# A nanobody against a bacterial PadR family transcriptional regulator

Target: MSKPSRTPQLGEFERAVLLSVLGLGSGAYGVAVRNELEARLERSVSLGAVYTTLDRLEEKGFVSSRHGEPTPQRGGRAKKFFTVEGAGMEALEQSRRAADALWAMSPLRGTR

Starting nanobody: EVQLVESGGGLVQAGGSLRLSCVASGIISSDYAMAWYRQPPGNERDWVATITADSTFYADSVKGRFTVSRDNAKNTLYLQMNSLEPEDTATYYCWDYLRRIWGQGTLVTVSS

Modelled complex:
């Protein structure tokens, strides 16, 4: 490399979505992720934003997807379920370490 | 209310092995992820390993030496630690991604 490349960092919302997928496990589909995030963050979360983010994470190889059984609530369309992959775990933990390092260097954290 | 209780820590010489256990007091499921983290003295909590329904993931520093596993019948998460090094000295914590709760920790000290 002619210069250090920055590894793409997870955005704040991408981090939140990955954590939600890990906690929901086999039940991690878009509406479930949206609902969990709304409960956790105590804010409205757009379903479109969740799907856009899940698609982006899948393109990066951070999650994978599968289709489950169709249900009447979805007009007969199958749900798309998501699972975190090894690269996604690494990105998530890299993001956490970076945040921890920044907080540790903050004067407010250092004045305990 | 679910609690996580780690055990199995202790003093061990470099090159030795330990097996940590994390017993959950409530219902656990293989459908969602759980993890081991560790906090070396005076440092931030670091990720060690994560187990999902069908996969395991490891931090590079422990890959090949540590194995995470789960016995759902006993509501127990395990961490087998082999070829221990002084750098593995830390308090080890169990983490539940669904409930977003930590255990109380178990101390591992690896002497040279």
């Amino acid at each position: 490399m002619s210069k250090p490349s920055r590894t793409p960092q997870l955005g704040e919302f991408e981090r939140a979505v990955l954590l939600s997928v890990l906690g929901l496990g086999s039940g991690a589909y878009g509406v479930a992720v949206r609902n969990e995030l709304e409960a956790r963050l105590e804010r409205s979360v757009s379903l479109g934003a969740v799907y856009t983010t899940l698609d982006r994470l899948e393109e990066k190889g951070f999650v994978s997807s599968r289709h489950g059984e169709p249900t009447p609530q979805r007009g007969g369309r199958a749900k798309k379920f998501f699972t975190v992959e090894g690269a996604g775990m690494e990105a998530l933990e890299q993001s956490r370490r970076a945040a921890d390092a920044l907080w540790a260097m903050s004067p407010l954290r250092g004045t305990r | 209310e679910v609690q996580l209780v780690e055990s199995g820590g202790g003093l061990v010489q470099a090159g030795g092995s330990l097996r940590l256990s994390c017993v959950a007091s409530g219902i656990i499921s293989s459908d969602y992820a759980m993890a081991w983290y560790r906090q070396p003295p005076g440092n931030e909590r670091d990720w060690v390993a994560t187990i999902t329904a069908d996969s395991t993931f490891y931090a590079d520093s422990v890959k090949g030496r540590f194995t995470v596993s789960r016995d759902n019948a006993k509501n127990t998460l395990y961490l087998q630690m082999n070829s221990l090094e002084p750098e593995d000295t830390a308090t080890y914590y169990c983490w539940d991604y669904l409930r977003r709760i930590w255990g109380q920790g178990t101390l591992v000290t690896v002497s040279s």

The site joins target residues Leu19 to Ser26, a helix bearing Glu36 and Arg40, and the stretch from Thr83 to Arg96. The binder's CDR1 lies along the first segment, with a backbone hydrogen bond from Ala33 to target Leu22. CDR3 meets the first two segments, while CDR2 and the framework cover the third.

Numbering is sequential along each chain and follows no antibody scheme. Binding has not been measured, so every structure and outcome here is a computed prediction. Each mutant is made from and compared with the template, the best design so far.

## CDR3 at target Leu19 and Leu22

The Y97V mutant's predicted affinity for the target falls sharply. Binder Tyr97 rests against target Leu19 and Leu22, whereas valine meets Leu22 and Gly23, and the binder's Ala33 loses its backbone bond. Valine is probably too short to span both leucines.

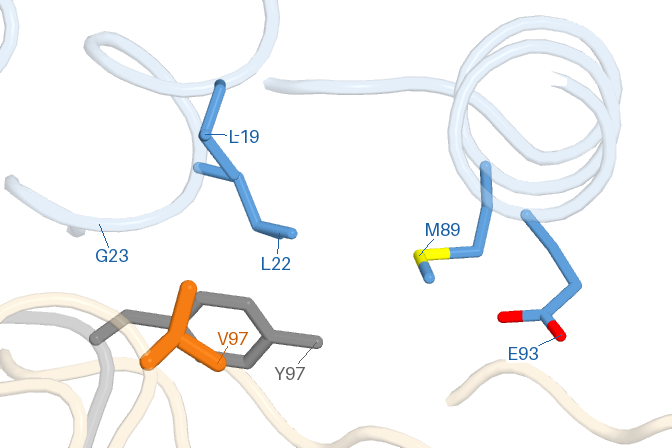
Y97V near target Leu19, Leu22 and Gly23, with the old side chain gray, the new one orange and target residues blue. These views use one predicted model apiece and draw its polar contacts as dashes; the text goes by what most predictions agree on, which may be fewer bonds.

The modelled binding outcome for Y97L is a large loss. Where tyrosine covers two target leucines, this mutant cannot be placed reliably at all, suggesting that hydrophobicity alone does not replace the ring.

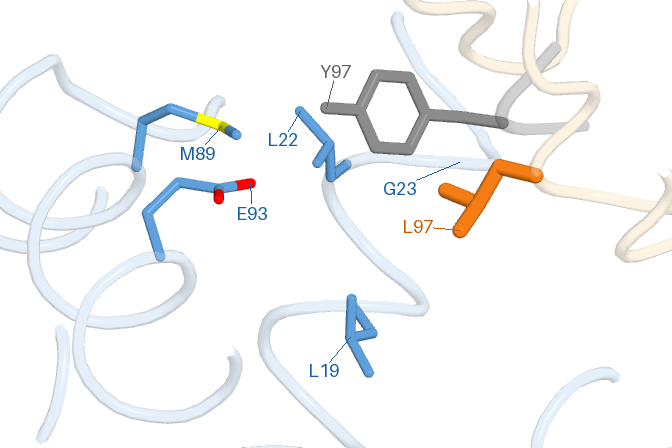
Y97L with target Leu19, Leu22 and Gly23.

With Y97R, predicted association with the target deteriorates badly. Again no dependable binding arrangement emerges. A charged group is a plausible mismatch for the nonpolar patch under the tyrosine.

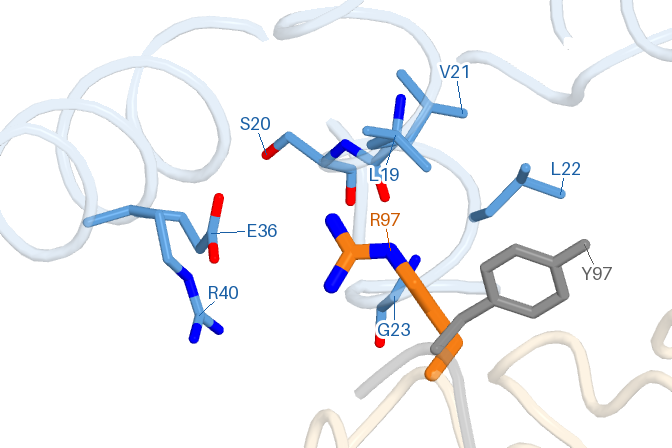
Y97R laid onto the template's pose, near target Leu19 to Gly23, Glu36 and Arg40.

## CDR1 and target Gly23 to Ser26

The computed affinity of the D31L and Y32T double mutant drops steeply. In the template, binder Asp31 shares a backbone hydrogen bond with target Ser26, and Tyr32 lies against target Gly23. Leu31 has no lasting contact, while Thr32 bonds to the target's Gly23 backbone and touches its Leu24. The binder also loses the Ala33 bond and Tyr97's contact with target Leu19. Neither edit can be blamed separately.

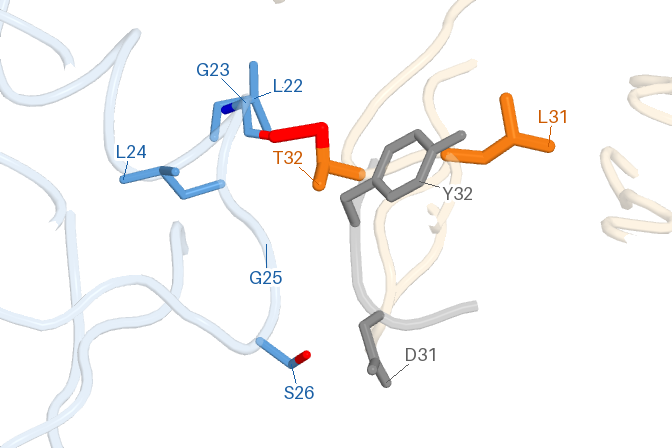
D31L and Y32T beside target Leu22 to Ser26.

For I28T, the predicted binding outcome is a gain. Neither isoleucine nor threonine keeps a contact with the target, but binder Asp31 gains a hydrogen bond to the backbone of target Ser26. The smaller, polar residue may act indirectly, by changing how CDR1 settles. I28T joins the template.

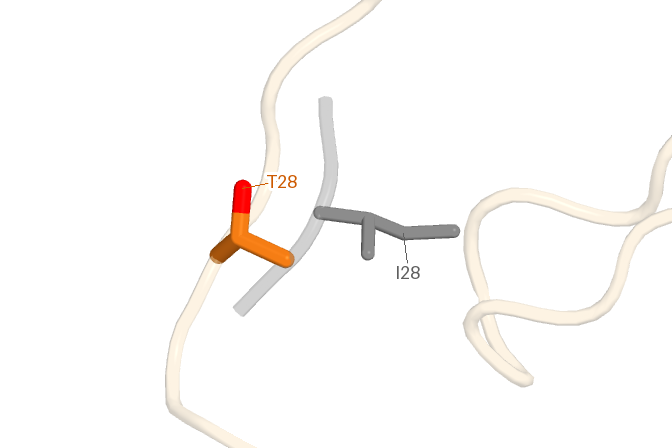
I28T, with the old binder laid onto the new pose and no target residue close enough to draw.

With D31I and Y32E together, modelled association weakens greatly. Binder Asp31's hydrogen bonds to target Ser26 and Tyr32's contact with target Gly23 disappear, as does the Ala33 bond, and neither new residue finds a steady partner. CDR1 appears to lose its seating.

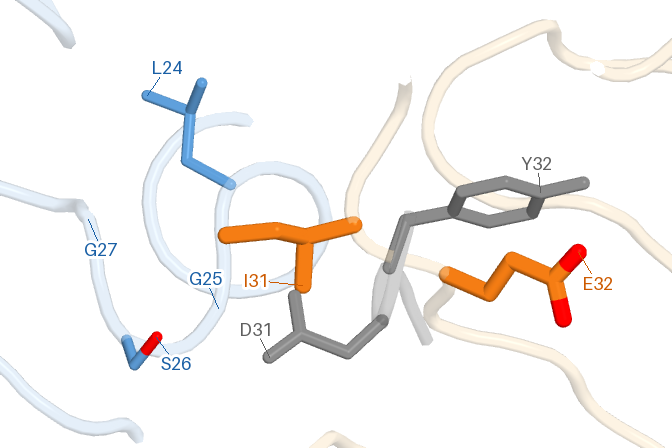
D31I and Y32E near target Leu24 to Gly27, with the old binder laid onto the new pose.

## CDR2 at target Glu85 to Met89

The F57Y mutant's expected affinity decreases sharply. Binder Phe57 lies across target Glu85, Gly86 and Met89, while tyrosine meets Leu22 and Met89 in a shifted pose. CDR1 loses hydrogen bonds to the target backbone at Leu22 and Ser26, so accommodating one hydroxyl may cost contacts in another loop.

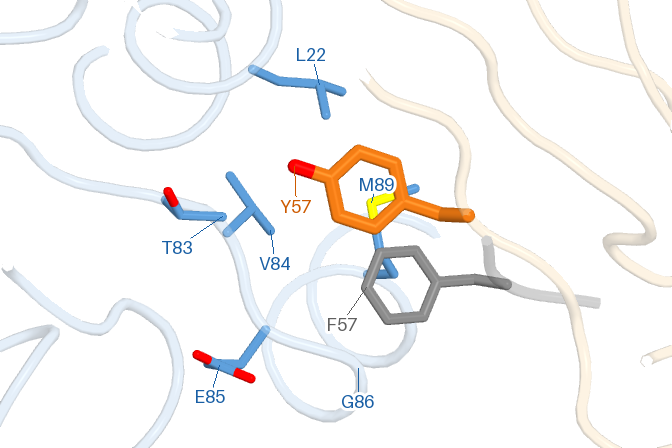
F57Y among target Leu22, Glu85, Gly86 and Met89.

## CDR3 at target Gly23

Against the template, L98I is a loss in predicted binding. Binder Leu98 touches target Gly23, and its backbone bonds to target Arg40. Isoleucine contacts target Gly23, Leu24 and Glu36 but lacks that bond. Binder Ala33 and Thr50 gain contacts while Asp31 and Tyr32 lose some, perhaps because branching nearer the backbone nudges CDR1.

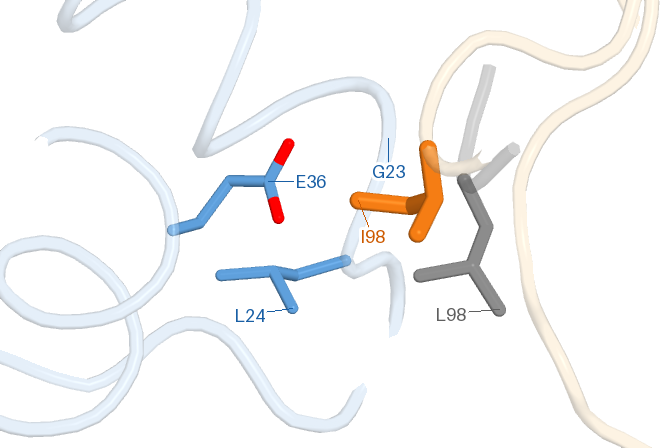
L98I beside target Gly23, Leu24 and Glu36.

With L98K, computed association seems to hold. Lysine keeps the contact with target Gly23, although the bond to target Arg40 goes and binder Arg100 leaves target Leu19. Its flexible hydrocarbon stem may stand in for leucine. The template keeps Leu98.

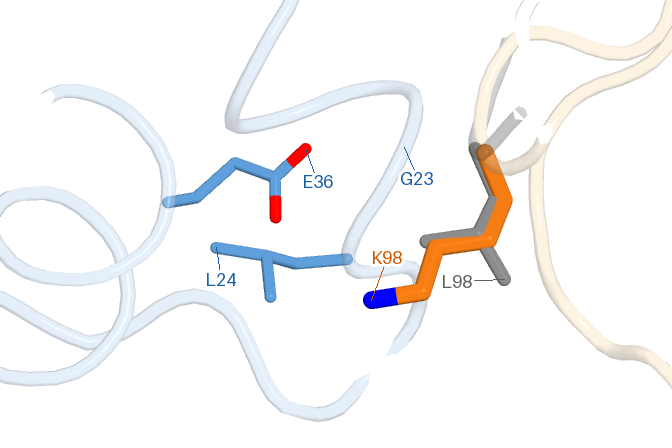
L98K beside target Gly23, Leu24 and Glu36.

## CDR2 at target Met89, CDR1 at target Ser26

The T50D mutant's predicted affinity is far lower. Binder Thr50 sits against target Met89, and with aspartate no trustworthy pose is found. Burying a charge beside methionine is likely to be costly.

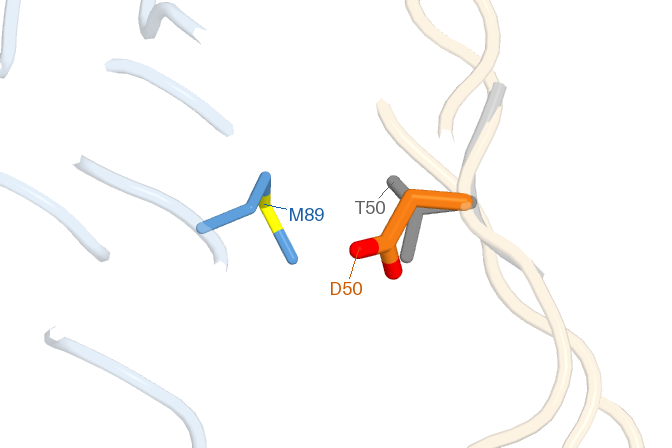
T50D laid onto the template's pose, beside target Met89.

The modelled binding outcome for D31S is a heavy loss. Binder Asp31 contacts target Gly25 and bonds to Ser26, whereas serine only grazes target Gly23. The binder shifts, gaining contacts through Tyr37, Thr52 and Asp54 but losing the Ala33 bond and Phe57's hold on target Glu85 and Gly86. Aspartate seems to help fix this pose.

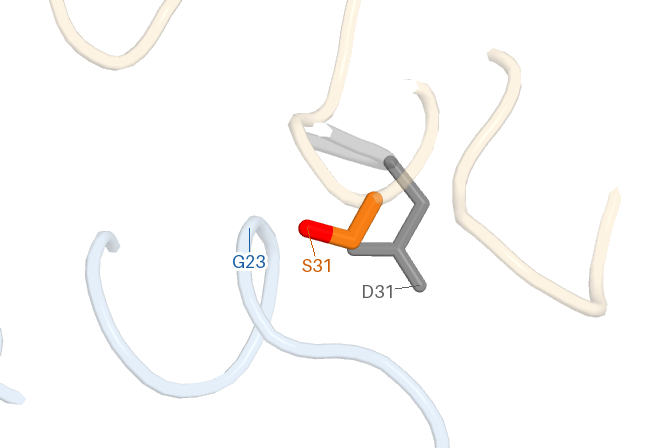
D31S near target Gly23, with the old binder laid onto the new pose.

## CDR2 and CDR3 on the flanks of the site

With F57Y and L98R, predicted association deteriorates severely. Binder Tyr57 keeps phenylalanine's contacts and adds a hydrogen bond to the backbone of target Val84. Arg98 still touches target Gly23 but lacks the bond to target Arg40, and binder Asp31, Tyr32 and Arg100 each lose a contact. Since F57Y alone fares poorly, arginine's share is unclear.

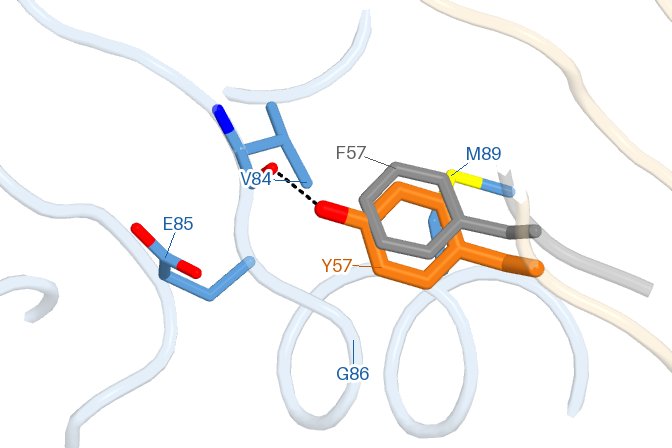
F57Y with target Val84, Glu85, Gly86 and Met89.

The S55N and F57Y mutant's computed affinity falls a long way. Binder Ser55 has no steady partner, and asparagine only brushes target Thr83. Tyr57 again bonds to target Val84 but leaves target Gly86, and the pose shifts, separating binder Asp31 from target Ser26. The new bond apparently cannot compensate.

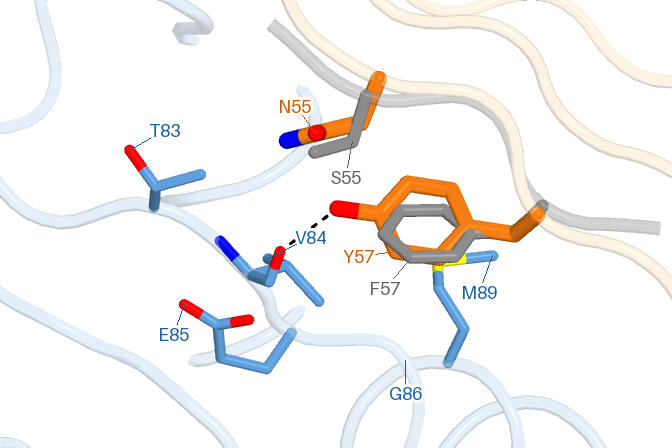
S55N and F57Y near target Thr83 to Gly86 and Met89.

For R100E, the expected binding outcome is a large loss. Binder Arg100 forms a salt bridge with target Glu36 and leans on target Leu19 and Arg40, despite the latter's like charge. Glutamate pairs with that Arg40 instead, but the other contacts go, and binder Asp31 and Leu98 lose contacts too. Relieving the repulsion seems not to repay these losses.

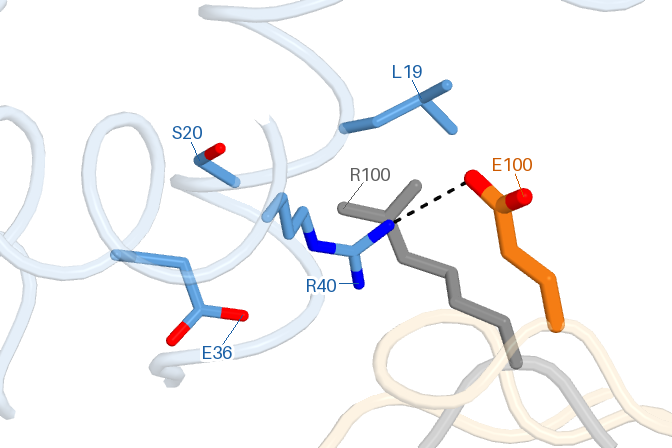
R100E among target Leu19, Glu36 and Arg40.

With T50N, modelled association worsens greatly, and the binder has no reliable placement. Asparagine is neutral, so charge alone cannot explain both results at this position. Threonine's compact shape and methyl group may suit target Met89 better than either polar replacement.

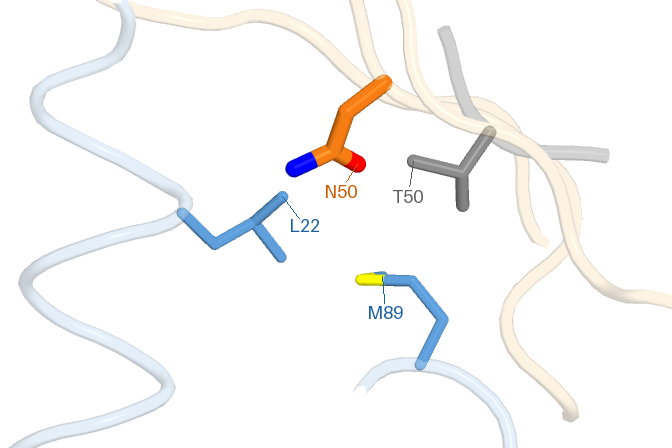
T50N with target Leu22 and Met89.

The R100D mutant's predicted affinity decreases steeply. Aspartate gives up the bridge to target Glu36 and finds no stable partner, while binder Asp31 no longer rests on target Ser26. Both acidic replacements suggest that this pose prefers arginine's reach and positive charge.

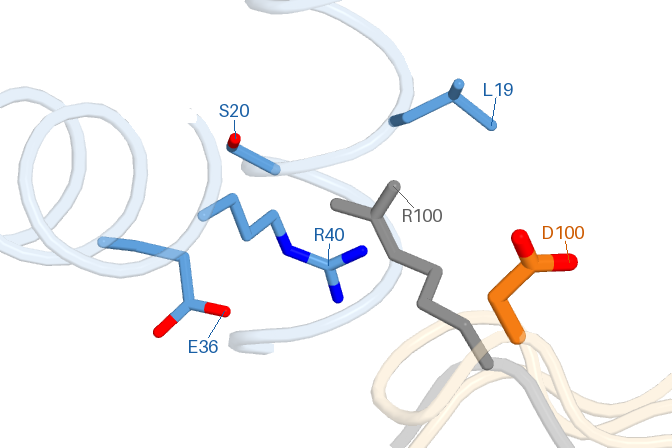
R100D among target Leu19, Glu36 and Arg40.

The computed binding outcome for M34K with F57Y is a gain. Binder residue 34 has no steady target contact as methionine or lysine. Tyr57 leaves target Glu85 and Gly86 for Leu22 and Val84, keeps Met89 and bonds to the Val84 backbone. The pose shifts: binder Asp31 releases target Ser26, while Tyr32 gains contact with target Leu24 and a hydrogen bond to target Glu36.

F57Y alone is a large predicted loss on the same template, so M34K makes the difference in that background, though it is untested by itself. Its contacts do not explain why; an indirect effect on CDR1 is possible. Both edits are kept.

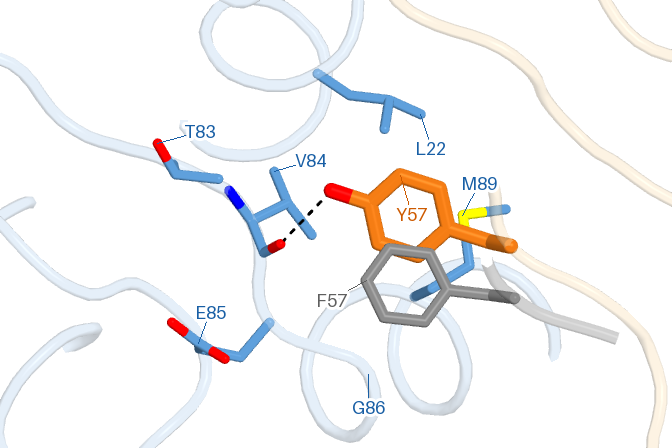
F57Y among target Leu22, Thr83 to Gly86 and Met89.

## The whole interface

The best design carries I28T, M34K and F57Y and is predicted to bind better than the starting nanobody.

Final nanobody: EVQLVESGGGLVQAGGSLRLSCVASGITSSDYAKAWYRQPPGNERDWVATITADSTYYADSVKGRFTVSRDNAKNTLYLQMNSLEPEDTATYYCWDYLRRIWGQGTLVTVSS

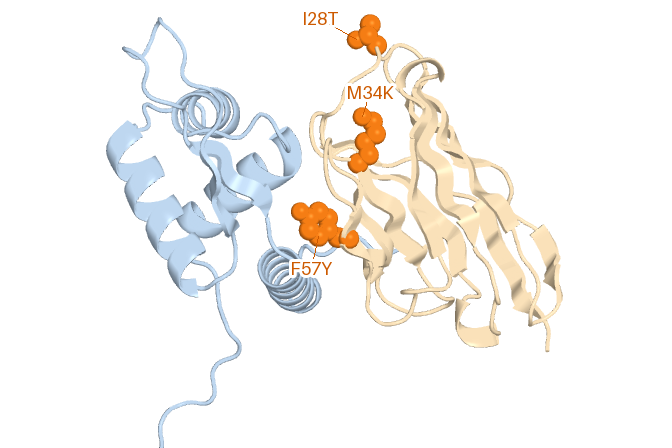
The final complex, with the target pale blue, the binder pale orange and side chains that differ from the start as orange spheres.

The predictions favor a binder that covers the target's nonpolar Leu19, Leu22 and Met89, using an aromatic Tyr97 and a compact Thr50. Binder Ala33 supplies a backbone bond, to target Leu22 at first and Gly23 in the final pose. Framework Tyr37, Arg45 and Trp47 engage the target helix from Met89 to Arg96, though no edit tests them.

Other preferences appear to depend on the pose. The earlier one favors binder Asp31 at target Ser26, Arg100 at target Glu36, and phenylalanine at 57. The final one, with Thr28 and Lys34 away from the contact surface, uses two binder tyrosines: Tyr32 bonds to target Glu36 and Arg40, and Tyr57 to target Val84.

On the templates tested, the predictions disfavor aliphatic or charged replacements for Tyr97, aspartate or asparagine at 50, acids at 100, replacing Asp31, and F57Y without M34K. Position 98 tolerates lysine better than isoleucine. Any new contact is best weighed against what it does to CDR1's hold on the target.